Designing a nanobody against a Patellogastropoda glutathione transferase

Our target is a glutathione transferase from Patellogastropoda, with this sequence: MVVYRLHYFDFAGRAEIARLLFHGAEREFDDVRYTEKEWAEFKPKTPFGVLPVLEIDGKMFGESHAIYNYLAKQFGFYGNNNLEQLEIDVVMSLMKEMEPFILEAFFETPDEKKKEELITRGFKENIPAYLRKNEKIMQDSGYFVGDKLSLADIAVYDLTNFFMRRDPNLMTPYPKLSASRKLIETYPGIAAYIKSRQK

Our starting binder is a nanobody, numbered sequentially along its chain: QVQLQESGGGLVQAGGSLRLSCAASGTSLGIILRGWYRQAPGKEREFVAAITSRGKLYYADSVKGRFTISRDNAKNTVYLQMNSLKPEDTAVYYCAVRLGFGIYGPESQYWGQGTQVTVSS

Every structure here is computed, and every effect on binding is judged from those models rather than measured.

We begin with threonine in place of the binder's Glu107, a CDR3 residue with no steady hold on the target. The mutation is expected to raise affinity. Threonine lies against the target's Phe107, while the binder's Ile32 and Leu33 reach the target's Glu108, and its Ser28 gains a backbone hydrogen bond to the target's Trp39. A small, neutral side chain probably suits the aromatic ring better than a carboxylate. This becomes our reference, the best design so far, on which the next round builds.

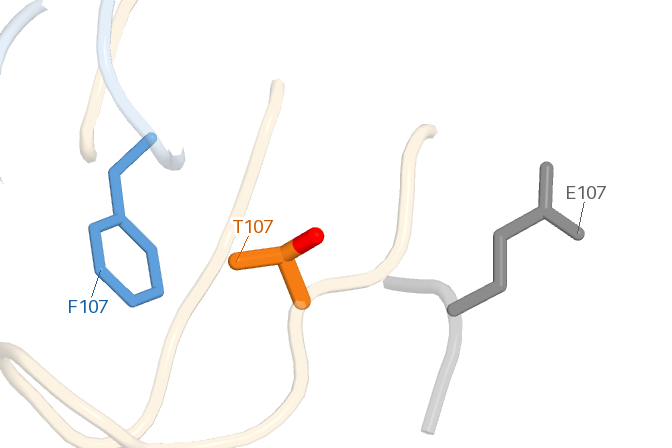
Threonine in place of Glu107 near the target's Phe107, with the old binder laid onto the new pose, the old side chain gray, the new one orange and the target blue. Dashes in these pictures mark polar contacts in a single prediction; the description keeps to bonds found in a majority of the models.

Next comes proline in place of Ser28 in CDR1. The serine touches the target's Ala40 and makes backbone hydrogen bonds with Trp39 and Lys43. Carrying proline, the binder is about level with the reference in predicted binding. The proline has no steady contact, but the binder's Leu29 shifts from the target's Glu36 to Ala40 and its Phe101 picks up Glu36, which may compensate. We keep the reference.

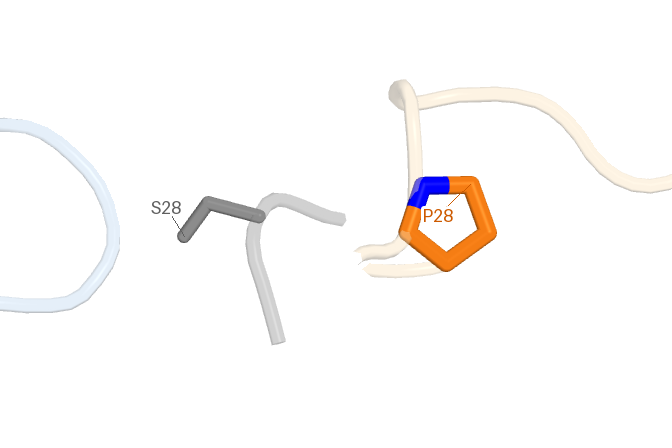
Proline in place of Ser28, with the old binder laid onto the new pose and no target residue close enough to draw.

Now take glutamine in place of Arg98 in CDR3. The arginine hydrogen-bonds to the backbone of the target's Phe107 and Thr109, despite the like charge of Lys115 nearby. As a result of the mutation, predicted affinity falls sharply. Glutamine keeps the bond to Phe107 but loses Thr109, and some CDR1 contacts go too. Arginine's reach and branched hydrogen-bonding tip seem to outweigh any repulsion, and it stays.

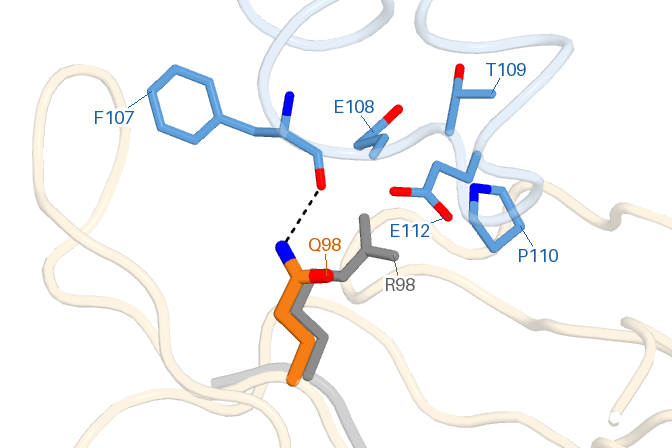
Glutamine in place of Arg98, with the target's Phe107 through Pro110 and Glu112.

Round four puts serine in place of Arg54, tyrosine in place of Arg98 and leucine in place of Phe101. Arg54, in CDR2, touches the target's Leu103 and forms a salt bridge with Glu108. Arg98 holds the target's backbone, and Phe101, in CDR3, rests on its Phe9 and Phe11. In the model, the combination appears to impair binding severely. Leucine keeps the aromatic partners and adds the target's Glu36, but serine has no steady contact and tyrosine only grazes Pro110 and Glu112. The lost arginine interactions are likely causes, though we cannot separate them. We discard the set.

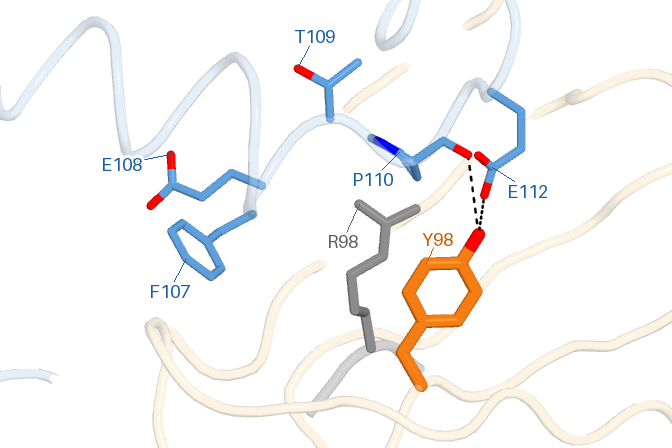
Tyrosine in place of Arg98, with the target's Phe107 through Pro110 and Glu112.

Then we have leucine in place of Arg54, histidine in place of Tyr58 and valine in place of Pro106. Arg54 pairs with the target's Glu108, Tyr58 in CDR2 covers its Thr109 and Pro110, and Pro106 in CDR3 meets its Phe11. These mutations are expected to lower affinity greatly. Valine retains Phe11 and histidine retains Pro110, but leucine finds no steady partner, and the binder's Ser28 lets go. The missing salt bridge is again a suspect, and the reference stands.

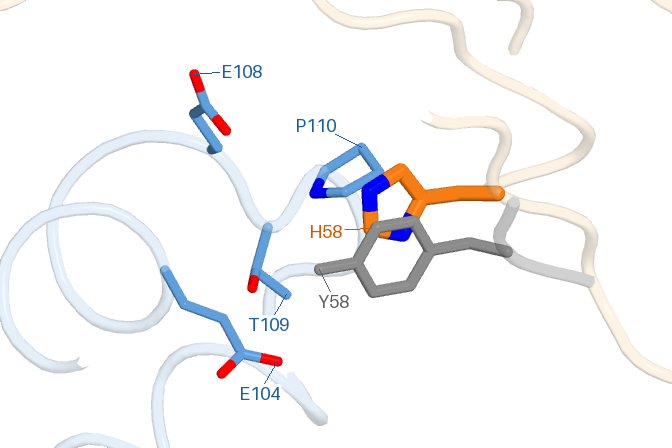
Histidine in place of Tyr58, with the target's Glu104, Glu108, Thr109 and Pro110.

Round six brings valine in place of Lys56, phenylalanine in place of Arg98 and proline in place of Gly105. Lys56, in CDR2, forms a salt bridge with the target's Glu104, Arg98 makes its backbone bonds, and Gly105, in CDR3, just brushes the target's Phe11 and Phe107. Carrying these, the binder is far behind the reference in predicted binding. The complex cannot be placed reliably, so there are no new contacts to read. Lost polar bonds or a constrained loop could be responsible. None is kept.

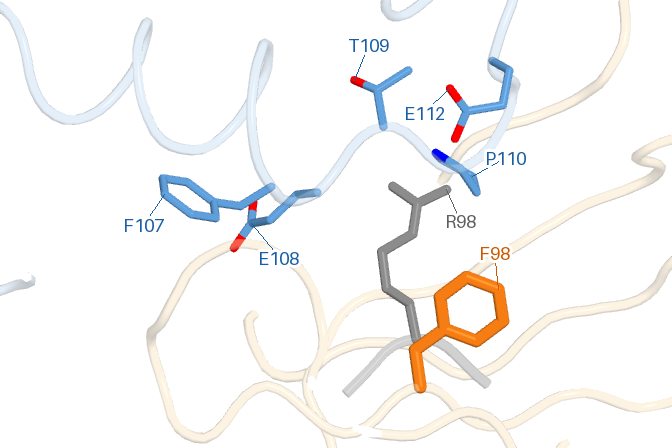
Phenylalanine in place of Arg98, with the target's Phe107 through Pro110 and Glu112.

Now consider proline in place of Ser28, proline in place of Phe101 and leucine in place of Ile103. Ser28 meets the target's helix around Ala40, and Phe101 its Phe9 and Phe11. Ile103, in CDR3, sits among the target's Arg14, Glu99, Ile102, Leu103 and Phe107. As a result of these mutations, computed affinity increases. Both CDR3 positions keep their partners, and Pro28 touches Ala40 and keeps the backbone bond to Trp39. The contacts do not explain the gain, though proline might steady CDR3 or leucine fit more snugly. All three enter the reference.

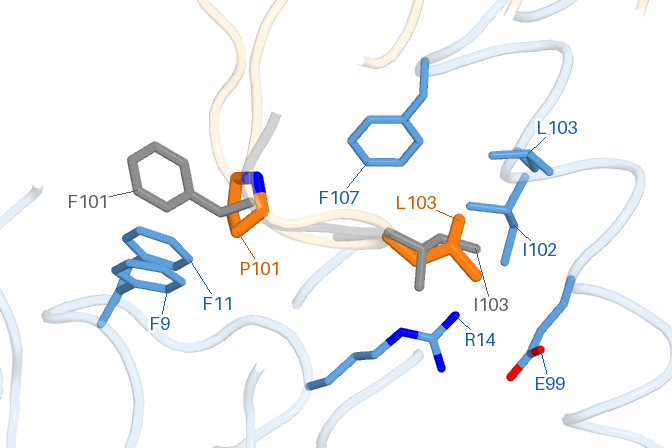
Leucine in place of Ile103 and proline in place of Phe101, with the target's Phe9, Phe11, Arg14, Glu99, Ile102, Leu103 and Phe107.

Next is aspartate in place of Tyr104, whose ring extends from CDR3 to the target's Gly13, Ile102, Leu159 and Phe162. The mutation appears to weaken modelled binding drastically. Aspartate gains a salt bridge with the target's Arg14 and hydrogen bonds to that residue's backbone and to Tyr8. But it gives up Ile102, Leu159 and Phe162, and CDR1 loosens. New polar bonds apparently cannot repay the loss of a large ring in a hydrophobic site. Tyrosine stays.

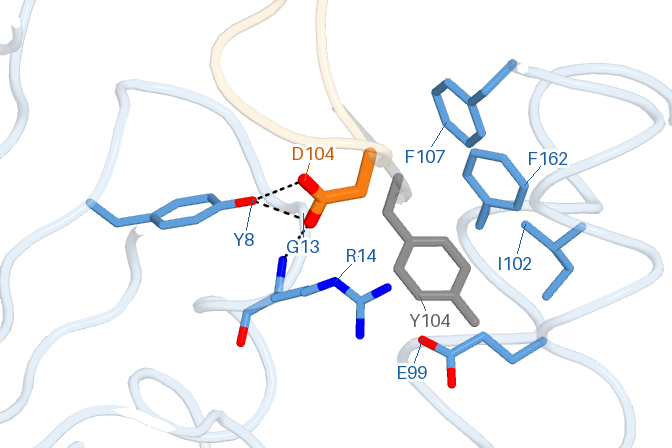
Aspartate in place of Tyr104, with target residues including Tyr8, Gly13, Arg14, Ile102 and Phe162.

Round nine has arginine in place of Leu29, valine in place of Ile32 and leucine in place of Lys56. In CDR1, Leu29 touches the target's Phe9 and Glu36, and Ile32 its Glu108, while Lys56 pairs with its Glu104. Together the mutations are expected to reduce affinity substantially. Valine keeps its contact, but arginine loses Phe9, and leucine only skims Glu108. Losing either the hydrophobic contact or the salt bridge could matter. We keep the reference.

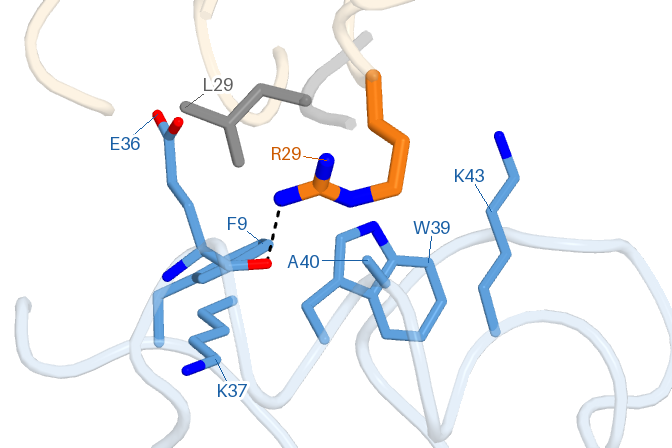
Arginine in place of Leu29, with target residues including Phe9, Glu36, Trp39 and Lys43.

We turn to arginine in place of Pro28, tyrosine in place of Thr52 and leucine in place of Gly105. Pro28 meets the target's Trp39 and Ala40, Thr52 in CDR2 touches its Glu108, and Gly105 lightly contacts its Phe11, Gly13 and Phe107. Carrying these, the binder is much poorer than the reference in predicted binding, and its position on the target is uncertain. Each replacement is larger, so crowding is plausible but untested. The set is dropped.

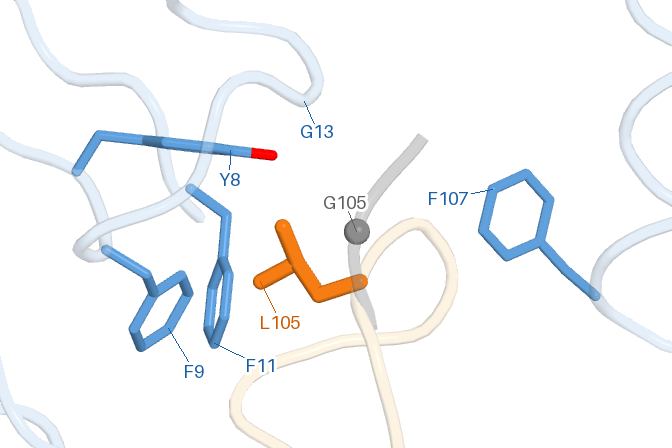
Leucine in place of Gly105, with the target's Tyr8, Phe9, Phe11, Gly13 and Phe107.

Now comes serine in place of Pro28, restoring the original residue beside the target's Trp39 and Ala40. With this mutation, predicted affinity holds about steady. Serine keeps those contacts and regains the backbone bond to the target's Lys43. Either residue seems to serve, which suggests that the gain in round seven came from CDR3. The reference retains proline.

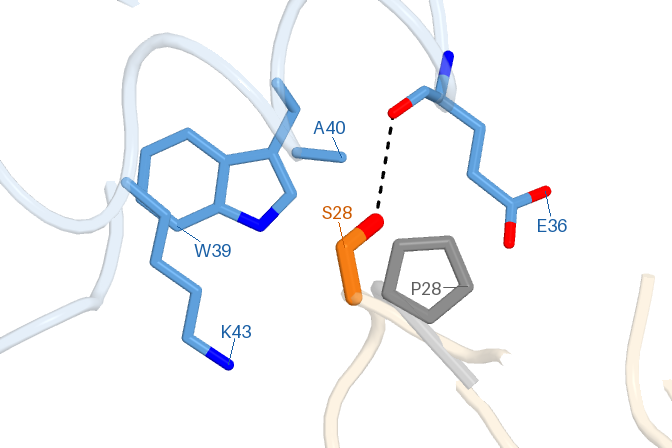
Serine in place of Pro28, with the target's Glu36, Trp39, Ala40 and Lys43.

Round twelve combines glutamate in place of Leu29, serine in place of Arg98 and glutamine in place of Tyr104. The old residues engage the target's Phe9 and Glu36, its backbone at Phe107 and Thr109, and its hydrophobic site around Phe162, respectively. The combination appears to damage predicted binding badly, leaving no trustworthy arrangement of the complex. Replacing Arg98 or Tyr104 alone was already costly, so both probably contribute. We carry nothing forward.

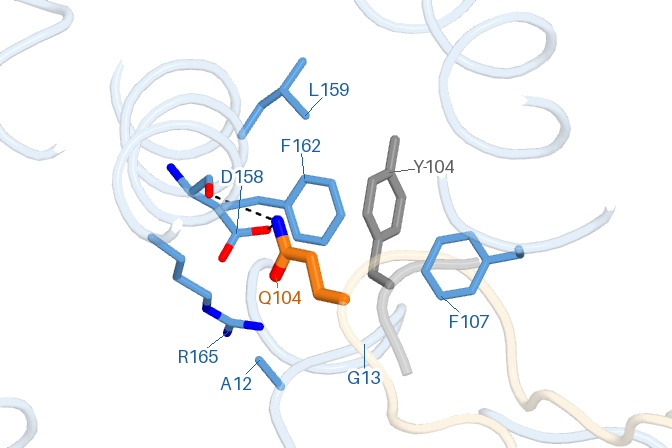
Glutamine in place of Tyr104, with target residues including Gly13, Phe107, Leu159 and Phe162.

Next, leucine in place of Arg98 changes only the residue that bonds to the backbone of the target's Phe107 and Thr109. This is expected to lower affinity. Leucine makes only glancing contact with Phe107, and its side chain cannot donate hydrogen bonds, which probably accounts for the loss. The contacts do not explain why the drop is milder than with glutamine. Arginine remains.

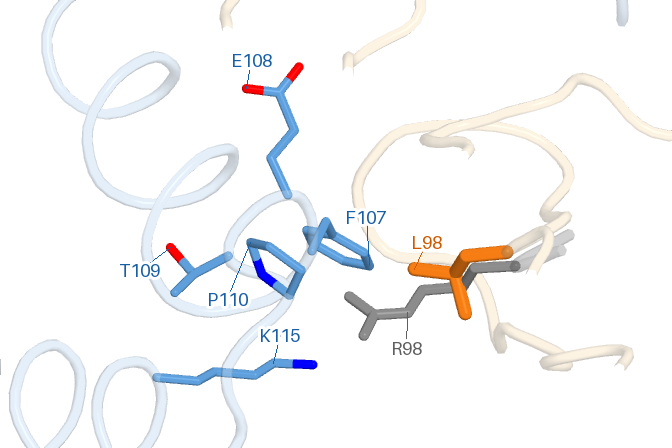
Leucine in place of Arg98, with the target's Phe107 through Pro110 and Lys115.

Then we have glycine in place of Leu33, proline in place of Arg98 and asparagine in place of Pro106. Leu33, in CDR1, lies against the target's Glu108 and Pro110, Arg98 grips the adjacent backbone, and Pro106 touches the target's Phe11. Carrying these, the binder is severely impaired in predicted binding relative to the reference. No dependable binding mode emerges. Losing Arg98 might suffice, so we learn little about the other positions, and the reference stands.

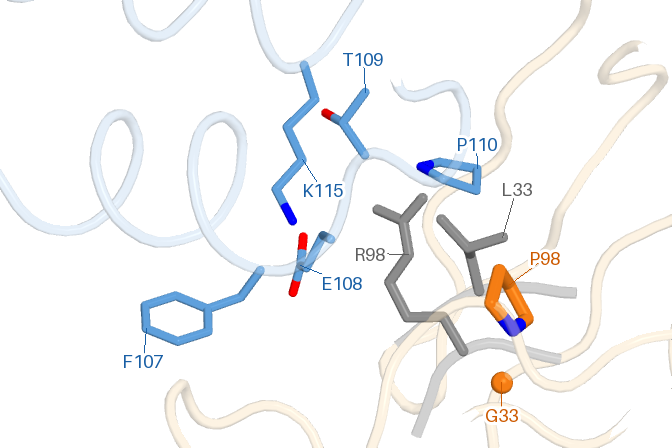
Proline in place of Arg98 and glycine in place of Leu33, with the target's Phe107 through Pro110 and Lys115.

Round fifteen puts lysine in place of Tyr58, which rests on the target's Thr109 and Pro110. With this mutation, computed affinity stays roughly the same. Lysine keeps Pro110, loses Thr109 and forms a salt bridge with the target's Glu104, apparently an even trade. We stay with tyrosine.

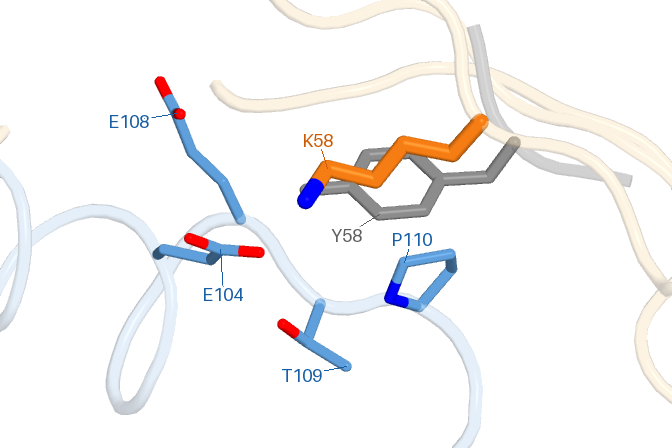
Lysine in place of Tyr58, with the target's Glu104, Glu108, Thr109 and Pro110.

Now take valine in place of Leu99, a CDR3 residue without steady target contact. The mutation appears to improve binding in the model. Valine has no steady contact either, so the contacts offer no explanation, although a beta-branched side chain might help shape the loop. This becomes the reference.

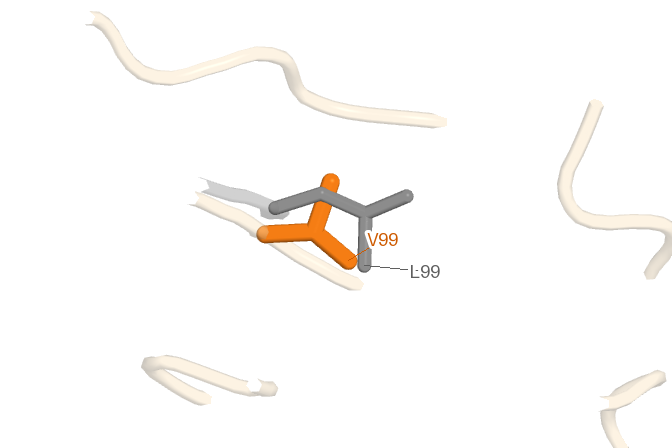
Valine in place of Leu99, with no target residue close enough to draw.

Round seventeen has lysine in place of Leu29, tyrosine in place of Pro101 and methionine in place of Gly105. Leu29 touches the target's Phe9 and Glu36, Pro101 its Phe9 and Phe11, and Gly105 grazes its Phe11 and Phe107. These mutations are expected to lower affinity sharply. Methionine reaches the target's Tyr8, Phe9 and Phe11, but tyrosine trades Phe11 for Glu36. Lysine loses leucine's contacts and sits near the target's Lys43, and the binder's Pro28 pulls away. Repulsion and crowding may both contribute. The set is dropped.

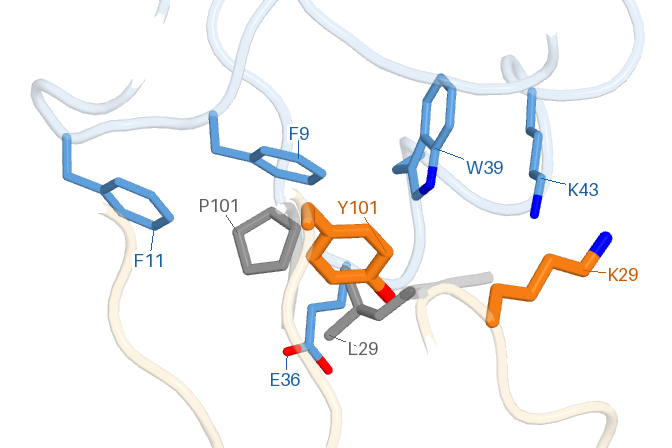
Tyrosine in place of Pro101 and lysine in place of Leu29, with the target's Phe9, Phe11, Glu36, Trp39 and Lys43.

The best design overall is therefore the one from round sixteen, carrying Pro28, Val99, Pro101, Leu103 and Thr107. Its interface is modelled with confidence, and it is predicted to bind far better than the starting nanobody.

Here is its sequence: QVQLQESGGGLVQAGGSLRLSCAASGTPLGIILRGWYRQAPGKEREFVAAITSRGKLYYADSVKGRFTISRDNAKNTVYLQMNSLKPEDTAVYYCAVRVGPGLYGPTSQYWGQGTQVTVSS

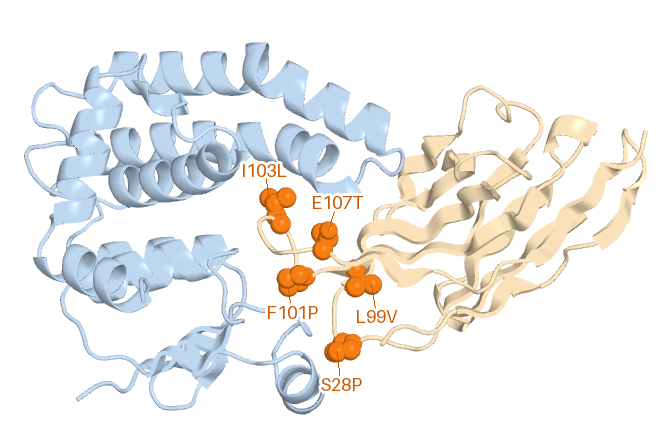
The whole final complex, with the target pale blue, the binder pale orange and the side chains that differ from the start as orange spheres.

So what does this target want? The predictions most clearly favor keeping the binder's Arg98 and Tyr104. The arginine bonds to the target's backbone at Phe107 and Thr109 and, in the final model, pairs with Glu112. The tyrosine supplies a large ring against Ile102, Leu159 and Phe162. Every design that replaced either fared worse.

Around them, the predictions favor nonpolar side chains at binder positions 29, 101, 103 and 106, facing the target's Phe9, Phe11 and Phe107, along with a small, neutral threonine at 107 and valine at 99. The target's Pro110 is cradled by the binder's Leu33, Phe47, Ala50 and Tyr58. Positive charges at binder positions 54 and 56 match the target's Glu108 and Glu104, though these were only removed alongside other mutations. There is some freedom too, with serine or proline at 28 and tyrosine or lysine at 58.

The predictions argue against shortening or neutralizing Arg98 and against trading the ring at 104 for a salt bridge. More tentatively, because the evidence comes from combined mutations, they disfavor a charge at 29 and anything larger than glycine at 105.